Designing an antibody Fv against RsfS

A phenylalanine, set beside a proline in a surface loop, marked the site on ribosomal silencing factor RsfS where this antibody Fv was modelled. Aspartates and arginines lay nearby, along with strands bearing hydrophobic side chains. All structures and binding effects described here were computed rather than measured, and may be mistaken.

Target sequence: MAISAQAREILDIAVAASEAKLGINPVALEVTDRMPFTDVFLVVSAESPRQVNAIANEIVDELIKHGHKRAKMEGKDEASWILVDCRDVIVHVMLDEKREFYALERLWADAPEVPIEVTPR

Starting design: VH: QVQLQESGPGLVKPSETLSLTCTVSGGSSDILYYFLGWIRQPPGKGLEWIGSIYFGGRAYYNPSLKSRVTISVDTSKNQFSLKMNSMTAADTAVYYCARNDYTMDLEKGLTVSLYFDYWGQGTLVTVSS VL: QSALTQPPSVSGAPGQRVAISCTGSSAKVEALDLVHWYQQLPRTAPKLLIYGNNKRPSGVPDRFSGSQSGTSASLVITGLQPEDEADYFCQSWDSSLKISVFGTGTKVTVL

Structure prediction before any mutation:
């Protein structure tokens, strides 16, 4: 197991929050070999900028509620890509139509996937 | 409002072990989300990073010092410790602890970098018979 | 143990502009990505001045600015004041080696 217990807790909260706001195709990548503070990238997409904001806000709200008060957002391209930084886990919330263009998953294609619980759709 | 204070002996004999403590106050919950780093500065010289440690236990060390350095954390006391074995006169320096934070740039595939946002006042350690 | 290269000293009269370069070794640093700067007043601890190339922490005057291009970064002080006389260090994180590297330091003298 390559990720910490704290990273697992943060990841599970973020995944649940994303699912609550109907995040599309969440994928968790283990990045411990390449990142100084971060164990996991969670990548999720949405159909509109409003939904991107909703997912990101829900993730931040739930992380703060569970004691992860450093959780903060950085936006790009008018909510076409929002990063939620919780140090051990970084969440990338993107417009689905731009997910392939940003190519984050291709840049990290060799990173192992981390198991997550996702509601089938 | 975060404050960092180094403490420990000012004099160490050659071949002995240096033991320093960094006490963090004014921000107990914040310490869980930052690395703490140790940096030293020989008198009149530049800065040398020794190592950094996160409360979760992930640590990074200067490769040139790694064989004789251990950094540890005591979460119950909000304290970070530095132990450095086999001290010599070349290790005479001011030793700083500093809070280690990070920044990112999303361009060209996400670039991450670490920096030191708050520093202790430093403690002079002299290695002498 | 590599260090980032800085000029040993620069000087300027009050009100003038000075610039300090920070350069990675050409063999080891293909690009100097995110650079941080520290001011060290005499007999004091270093203080963060600029992080992430060009971001100023709260309380740092806007006459301090930073930039990065290629393998080099620069700290610029405009409107130089007597209290700016200090040592200045750049620093970066080498993500492939997982180390922090400081620059050699630059003494700024106010004439």
């Amino acid at each position: 197991m390559a990720i910490s217990a704290q990273a697992r807790e943060i990841l599970d909260i973020a995944v649940a929050a994303s699912e609550a706001k109907l995040g599309i195709n969440p994928v968790a990548l283990e990045v411990t070999d390449r990142m100084p503070f971060t164990d996991v990238f969670l990548v999720v997409s949405a159909e509109s900028p409003r939904q991107v904001n909703a997912i990101a806000n829900e993730i931040v709200d739930e992380l703060i509620k569970h004691g992860h008060k450093r959780a903060k957002m950085e936006g790009k391209d008018e909510a076409s890509w929002i990063l939620v930084d919780c140090r051990d886990v970084i969440v990338h919330v993107m417009l689905d139509e731009k997910r392939e263009f940003y190519a984050l998953e291709r840049l990290w294609a060799d990173a192992p996937e981390v198991p997550i619980e996702v509601t089938p759709r | 409002q975060v404050q960092l204070q180094e403490s420990g002996p000012g004099l160490v004999k050659p071949s002995e072990t240096l033991s320093l403590t960094c006490t963090v106050s004014g921000g107990s919950s914040d310490i869980l989300y930052y690395f703490l780093g140790w940096i030293r500065q020989p008198p009149g010289k530049g800065l040398e990073w020794i190592g950094s440690i996160y409360f979760g236990g992930r640590a990074y060390y200067n490769p040139s010092l790694k064989s004789r350095v251990t950094i540890s954390v005591d979460t119950s006391k909000n304290q970070f410790s530095l132990k450095m074995n086999s001290m010599t006169a070349a290790d005479t320096a001011v030793y700083y602890c500093a809070r280690n934070d990070y920044t990112m740039d999303l361009e060209k595939g996400l670039t991450v970098s670490l920096y030191f946002d708050y520093w202790g006042q430093g403690t002079l350690v002299t290695v002498s018979s | 143990q590599s260090a980032l290269t800085q000029p040993p000293s620069v000087s300027g009269a009050p009100g003038q502009r000075v610039a300090i370069s920070c350069t990675g070794s050409s063999a080891k640093v293909e690009a100097l990505d995110l650079v941080h700067w520290y001011q060290q007043l005499p007999r004091t601890a270093p203080k963060l001045l600029i992080y992430g190339n060009n971001k100023r922490p709260s309380g740092v005057p806007d006459r301090f600015s930073g930039s990065q291009s290629g393998t080099s970064a620069s700290l610029v002080i405009t409107g130089l004041q007597p209290e700016d006389e200090a040592d200045y260090f750049c620093q970066s994180w080498d993500s492939s080696l997982k180390i922090s590297v400081f620059g050699t330091g630059t003494k700024v003298t106010v004439l």

Numbering is sequential along each chain and follows no antibody scheme. Binder residues are marked VH or VL. Each candidate was built on, and compared with, the best design so far, called the template.

1. VH Leu32Gln replaced a CDR-H1 leucine that only grazed target Gln6. Computed binding stayed about level, and the template was kept. Glutamine made the same marginal contact, so the side chain probably mattered little at this edge of the interface.

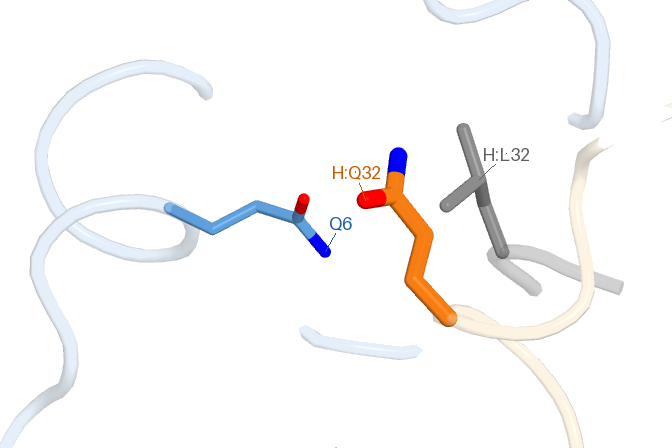
VH Leu32Gln near target Gln6, with the old side chain in gray, the new one in orange and the target in blue. Each close-up shows one of several predicted models, with close polar atoms joined by dashes; the description keeps to bonds found in a majority of the models.

2. VH Asp101Val removed a CDR-H3 carboxylate that formed a salt bridge with target Arg87. Predicted affinity fell, and aspartate stayed. The candidate could not be placed reliably on the target, so the loss of charge pairing was only a plausible explanation.

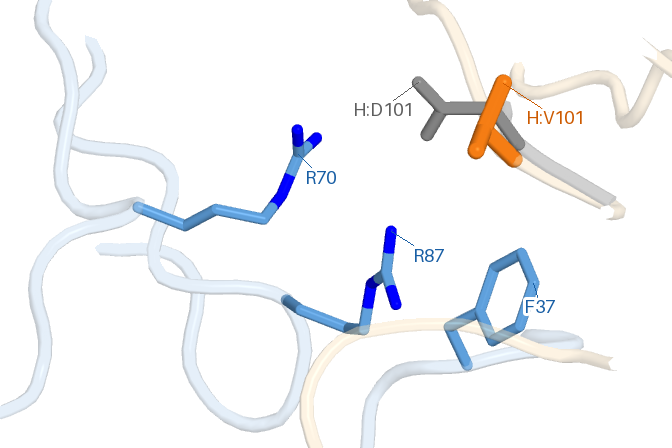
VH Asp101Val laid onto the template's pose, with target Phe37, Arg70 and Arg87.

3. VH Arg58Tyr changed a CDR-H2 arginine that paired with target Asp39 and hydrogen-bonded to the backbone of target Pro36. Computed binding went down sharply, and the candidate was dropped. Its pose was uncertain, but a neutral ring presumably could not stand in for a positive charge beside an aspartate.

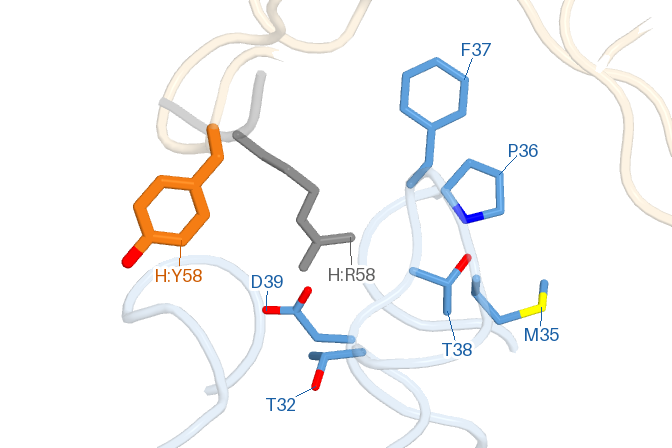
VH Arg58Tyr laid onto the template's pose, with target Pro36, Phe37 and Asp39.

4. VH Arg58Phe altered the same partner of target Asp39, while VH Tyr102Pro removed a CDR-H3 ring that lay against target Phe37, Asp85 and Arg87 and hydrogen-bonded to that aspartate. The pair was predicted to impair binding and was not kept. No dependable pose emerged. The lost charge, the lost ring or proline's backbone constraint could each have contributed.

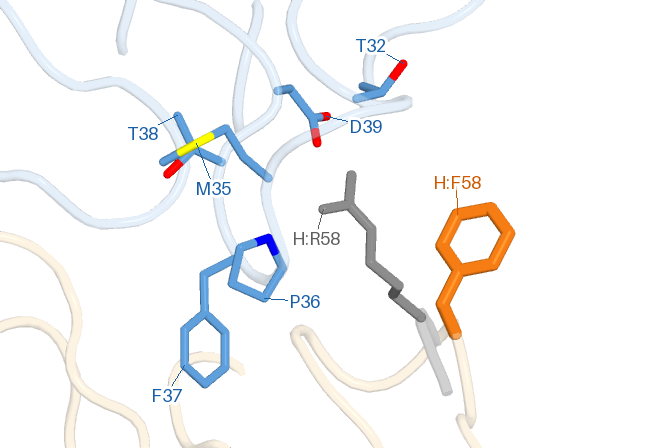
VH Arg58Phe laid onto the template's pose, with target Met35, Pro36, Phe37 and Asp39.

5. VH Tyr33Ile replaced a CDR-H1 tyrosine that rested against target His68, Arg70 and Arg87, with a backbone hydrogen bond to the last. The substitution was predicted to be damaging, so tyrosine remained. Isoleucine found no consistent contact, and VH Arg58 lost its hydrogen bond to target Pro36. The shorter, branched side chain probably could not reach the basic patch.

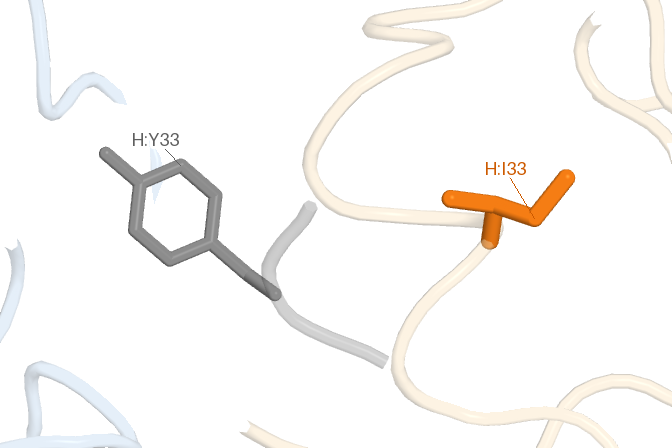
VH Tyr33Ile, with the template laid onto the candidate's pose.

6. VH Met104Phe changed a CDR-H3 methionine lying on target strand residues Leu83 and Asp85. Predicted affinity rose, and this candidate became the template. The ring touched target Leu83 and Ile90, probably covering that hydrophobic surface better. Nearby, VH Leu110 reached target Trp81 and Leu104, and the VH Gly109 backbone hydrogen-bonded to target Trp108, although losses included the VH Asp101 salt bridge.

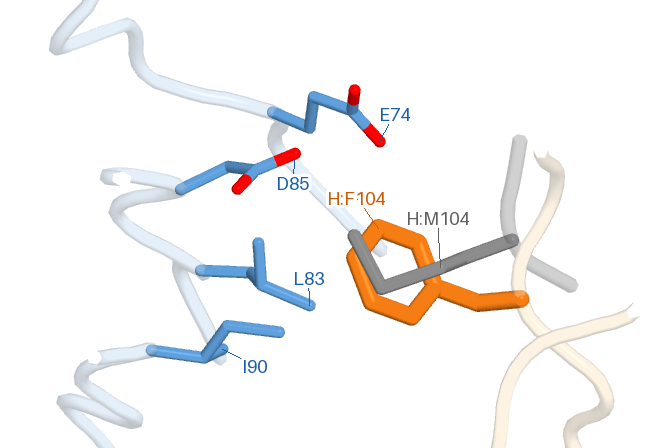
VH Met104Phe with target Glu74, Leu83, Asp85 and Ile90.

7. VH Phe104Asn exchanged that ring, which covered target Leu83 and Ile90, for a small amide. Computed binding went down, and phenylalanine was retained. Asparagine hydrogen-bonded to target Glu74 and Asp85 and still touched Leu83, but no longer Ile90. Polar groups must shed water to pair up, so the new bonds likely did not repay the lost hydrophobic burial.

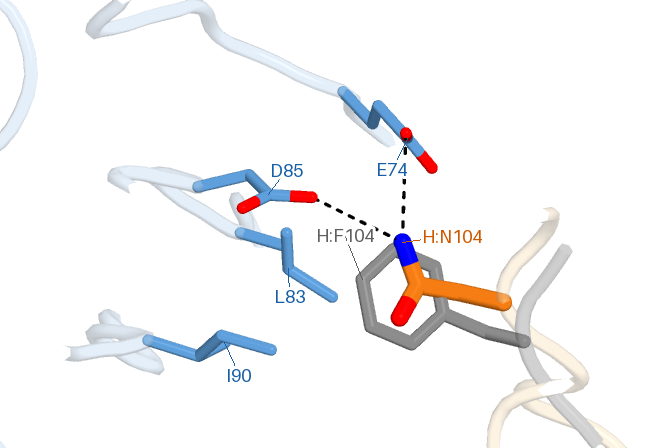
VH Phe104Asn with target Glu74, Leu83, Asp85 and Ile90.

8. VH Tyr33Trp enlarged the ring resting on target Arg70 and Arg87. It was predicted to be tolerated, without clear gain, and the template stood. Tryptophan preserved both contacts and the backbone hydrogen bond while adding target Cys86, which suggested that either aromatic could do the same job.

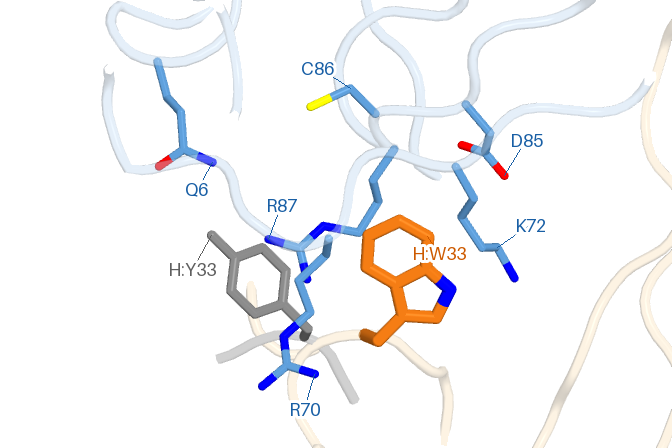
VH Tyr33Trp with target Arg70, Cys86 and Arg87.

9. VH Tyr33Glu put an acid in place of the ring against target Arg70 and Arg87, and VH Tyr60Gly removed a CDR-H2 ring that touched target Pro36 and hydrogen-bonded to its backbone. Together they were predicted to improve binding, and both were carried forward. Glutamate formed a salt bridge with target Arg70 and kept the backbone bond. Glycine made no stable contact, but VH Tyr54 now met target Pro36. Charge complementarity was a likely contributor, though neither substitution was tested alone.

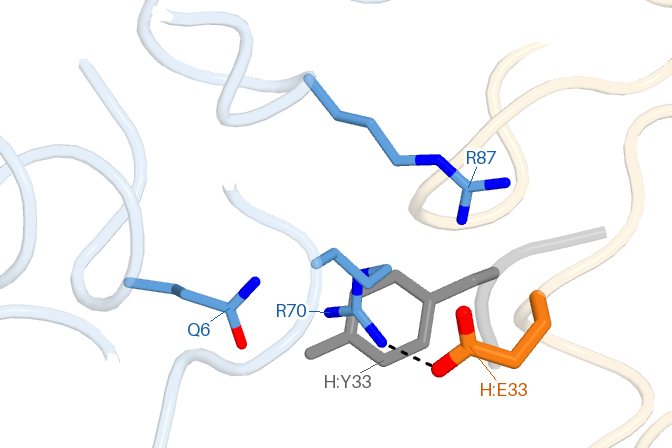
VH Tyr33Glu with target Gln6, Arg70 and Arg87.

10. VH Phe35Tyr in CDR-H1 and VH Tyr102Ala changed two rings that touched target Phe37, the second also hydrogen-bonding to target Asp85. Predicted affinity fell steeply, and neither was adopted. Both new residues still met target Phe37, but alanine lost all contact with Asp85. That loss was a plausible cause, although harm from the added hydroxyl at VH 35 could not be excluded.

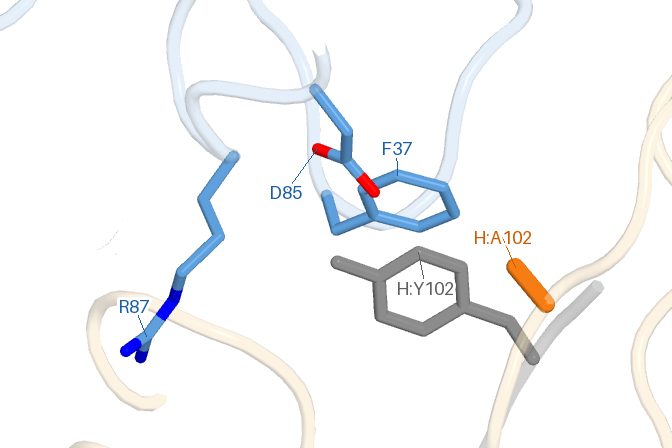
VH Tyr102Ala with target Phe37, Asp85 and Arg87.

11. VH Glu33Asn removed the charge paired with target Arg70, while VH Phe104Ile replaced the ring over target Leu83, Asp85 and Ile90. This combination was predicted to be damaging and was set aside. Asparagine only brushed target Arg70 and Arg87, and isoleucine held just target Leu83. Both side chains seemed too short, but their effects could not be separated.

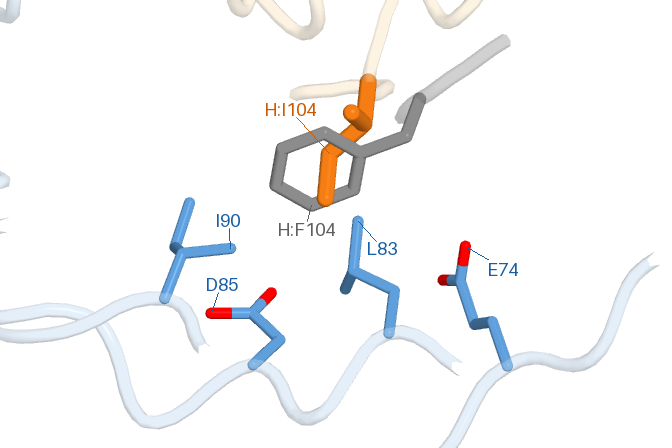
VH Phe104Ile with target Glu74, Leu83, Asp85 and Ile90.

12. VH Arg58Gln neutralized the partner of target Asp39. With it, VL Lys98Tyr replaced a CDR-L3 lysine that touched target Arg34 and Met35 and hydrogen-bonded to the backbone of target Thr32 and Asp33. Computed binding went down, leaving the template unchanged. Tyrosine bonded to the backbone of target Arg34 and Met35 instead, while glutamine merely skimmed target Pro36. The missing salt bridge was the likelier cause, consistent with the other replacements of VH Arg58.

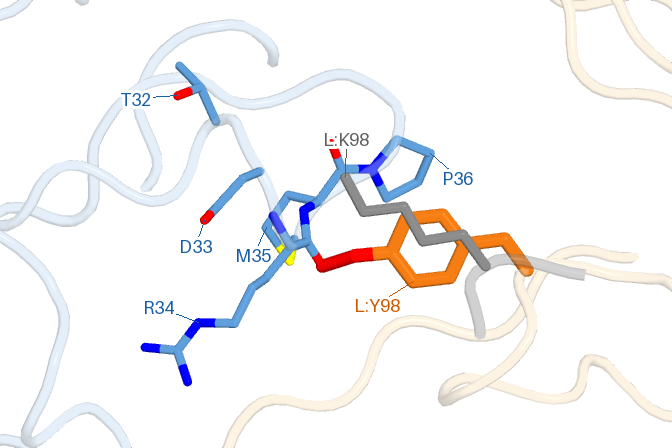
VL Lys98Tyr with the target loop from Thr32 to Pro36.

13. VH Gly109Pro stiffened a CDR-H3 position that scarcely reached target helix residues Leu104 and Leu107. Predicted affinity hardly moved, so glycine stayed. Proline settled against target Trp81, Tyr102 and Leu104, but its restricted backbone may have offset the added contact.

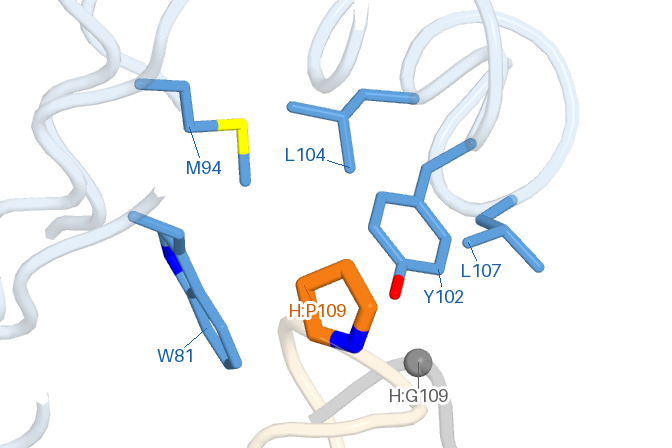
VH Gly109Pro with target Trp81, Tyr102, Leu104 and Leu107.

14. VH Tyr54Arg replaced the CDR-H2 ring lying on target Pro36. It was predicted to impair binding severely and was discarded. Arginine formed a salt bridge with target Asp88 and a hydrogen bond to the backbone of target Phe37, yet the pose shifted and VH Tyr102 lost contact with that phenylalanine. The new polar bonds apparently came at the expense of the wider fit.

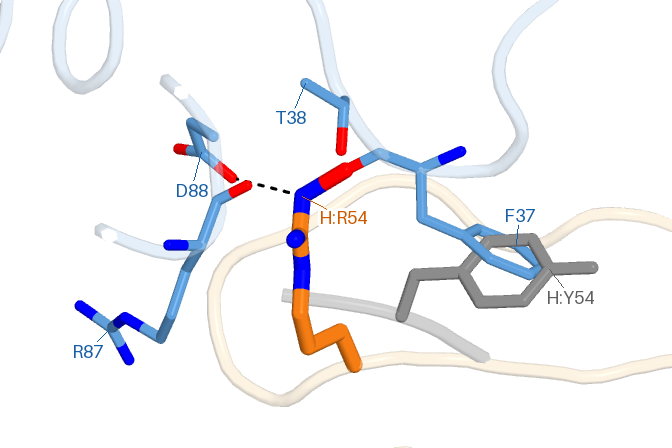
VH Tyr54Arg with target Phe37, Arg87 and Asp88, the template laid onto the candidate's pose.

15. VH Phe35Asn put a small polar residue in place of a ring touching target Phe37. Computed binding went up, making this the template. Asparagine itself made little contact, but VH Phe55 now met target Phe37, VH Phe104 reached target Glu74, and VH Thr111 touched target Met35. The smaller residue may have let its neighbours settle, though other contacts were lost and the gain was not clearly explained.

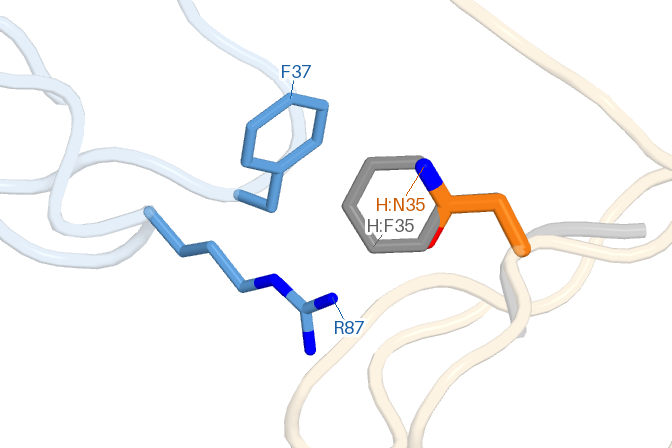
VH Phe35Asn with target Phe37 and Arg87.

16. VH Leu110Met changed a CDR-H3 leucine nestled against target Trp81, His92 and Leu104. The substitution was predicted to be advantageous and was kept. Methionine contacted target Phe41, Trp81, His92 and Tyr102, while VH Leu106 gained contact and a backbone hydrogen bond with that same tyrosine. A flexible, unbranched chain with a polarizable sulfur probably suited this aromatic cluster.

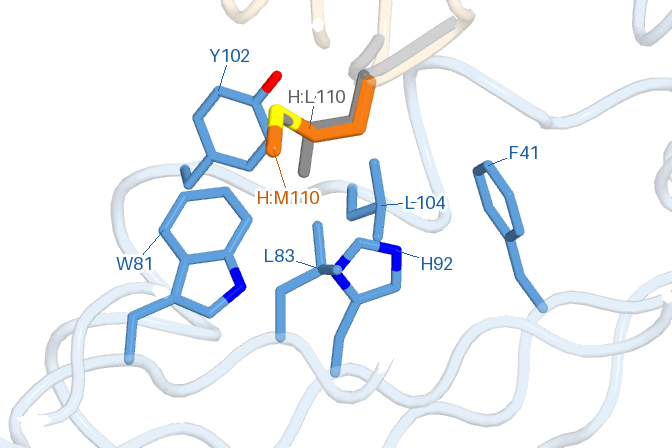
VH Leu110Met with target Phe41, Trp81, His92, Tyr102 and Leu104.

Candidate 16 was the best design overall. It carried VH Tyr33Glu, Phe35Asn, Tyr60Gly, Met104Phe and Leu110Met, with VL unchanged. Its predicted binding was far better than that of the starting design, and its interface was modelled with confidence.

Final design: VH: QVQLQESGPGLVKPSETLSLTCTVSGGSSDILEYNLGWIRQPPGKGLEWIGSIYFGGRAGYNPSLKSRVTISVDTSKNQFSLKMNSMTAADTAVYYCARNDYTFDLEKGMTVSLYFDYWGQGTLVTVSS VL: QSALTQPPSVSGAPGQRVAISCTGSSAKVEALDLVHWYQQLPRTAPKLLIYGNNKRPSGVPDRFSGSQSGTSASLVITGLQPEDEADYFCQSWDSSLKISVFGTGTKVTVL

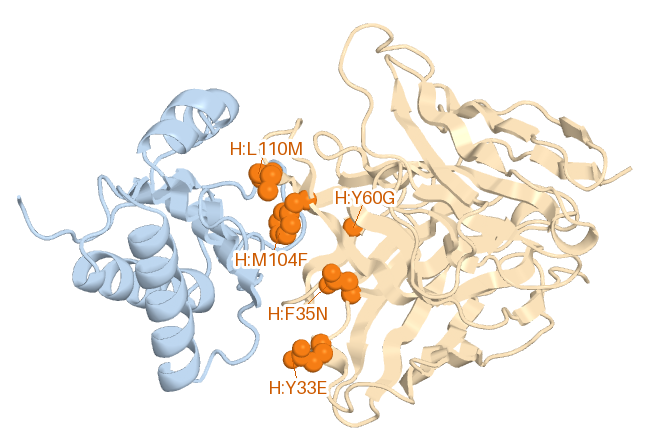
The whole final complex, with the target in pale blue, the binder in pale orange and the side chains that differ from the start as orange spheres.

The predictions favored a binder that laid a hydrophobic CDR-H3 across the target's strands, with phenylalanine at VH 104 over target Leu83 and Ile90 and methionine at VH 110 among the aromatics around target Trp81. Tyrosines at VH 54 and VH 102 lay against the target's Pro36–Phe37 loop, the latter also hydrogen-bonding to target Asp85, although it was never varied alone.

Around this core, they favored complementary charges: arginine at VH 58 for target Asp39, and glutamate at VH 33, which arrived together with VH Gly60 and paired with target Arg87 in the final model. A small amide was preferred to phenylalanine at VH 35, while the changes tried at VH 32 and VH 109 made little difference. The predictions argued against neutral residues at VH 58, valine at VH 101, short side chains at VH 33 or VH 104, and arginine at VH 54. New hydrogen bonds or salt bridges did not raise computed binding where they cost hydrophobic contact in the core.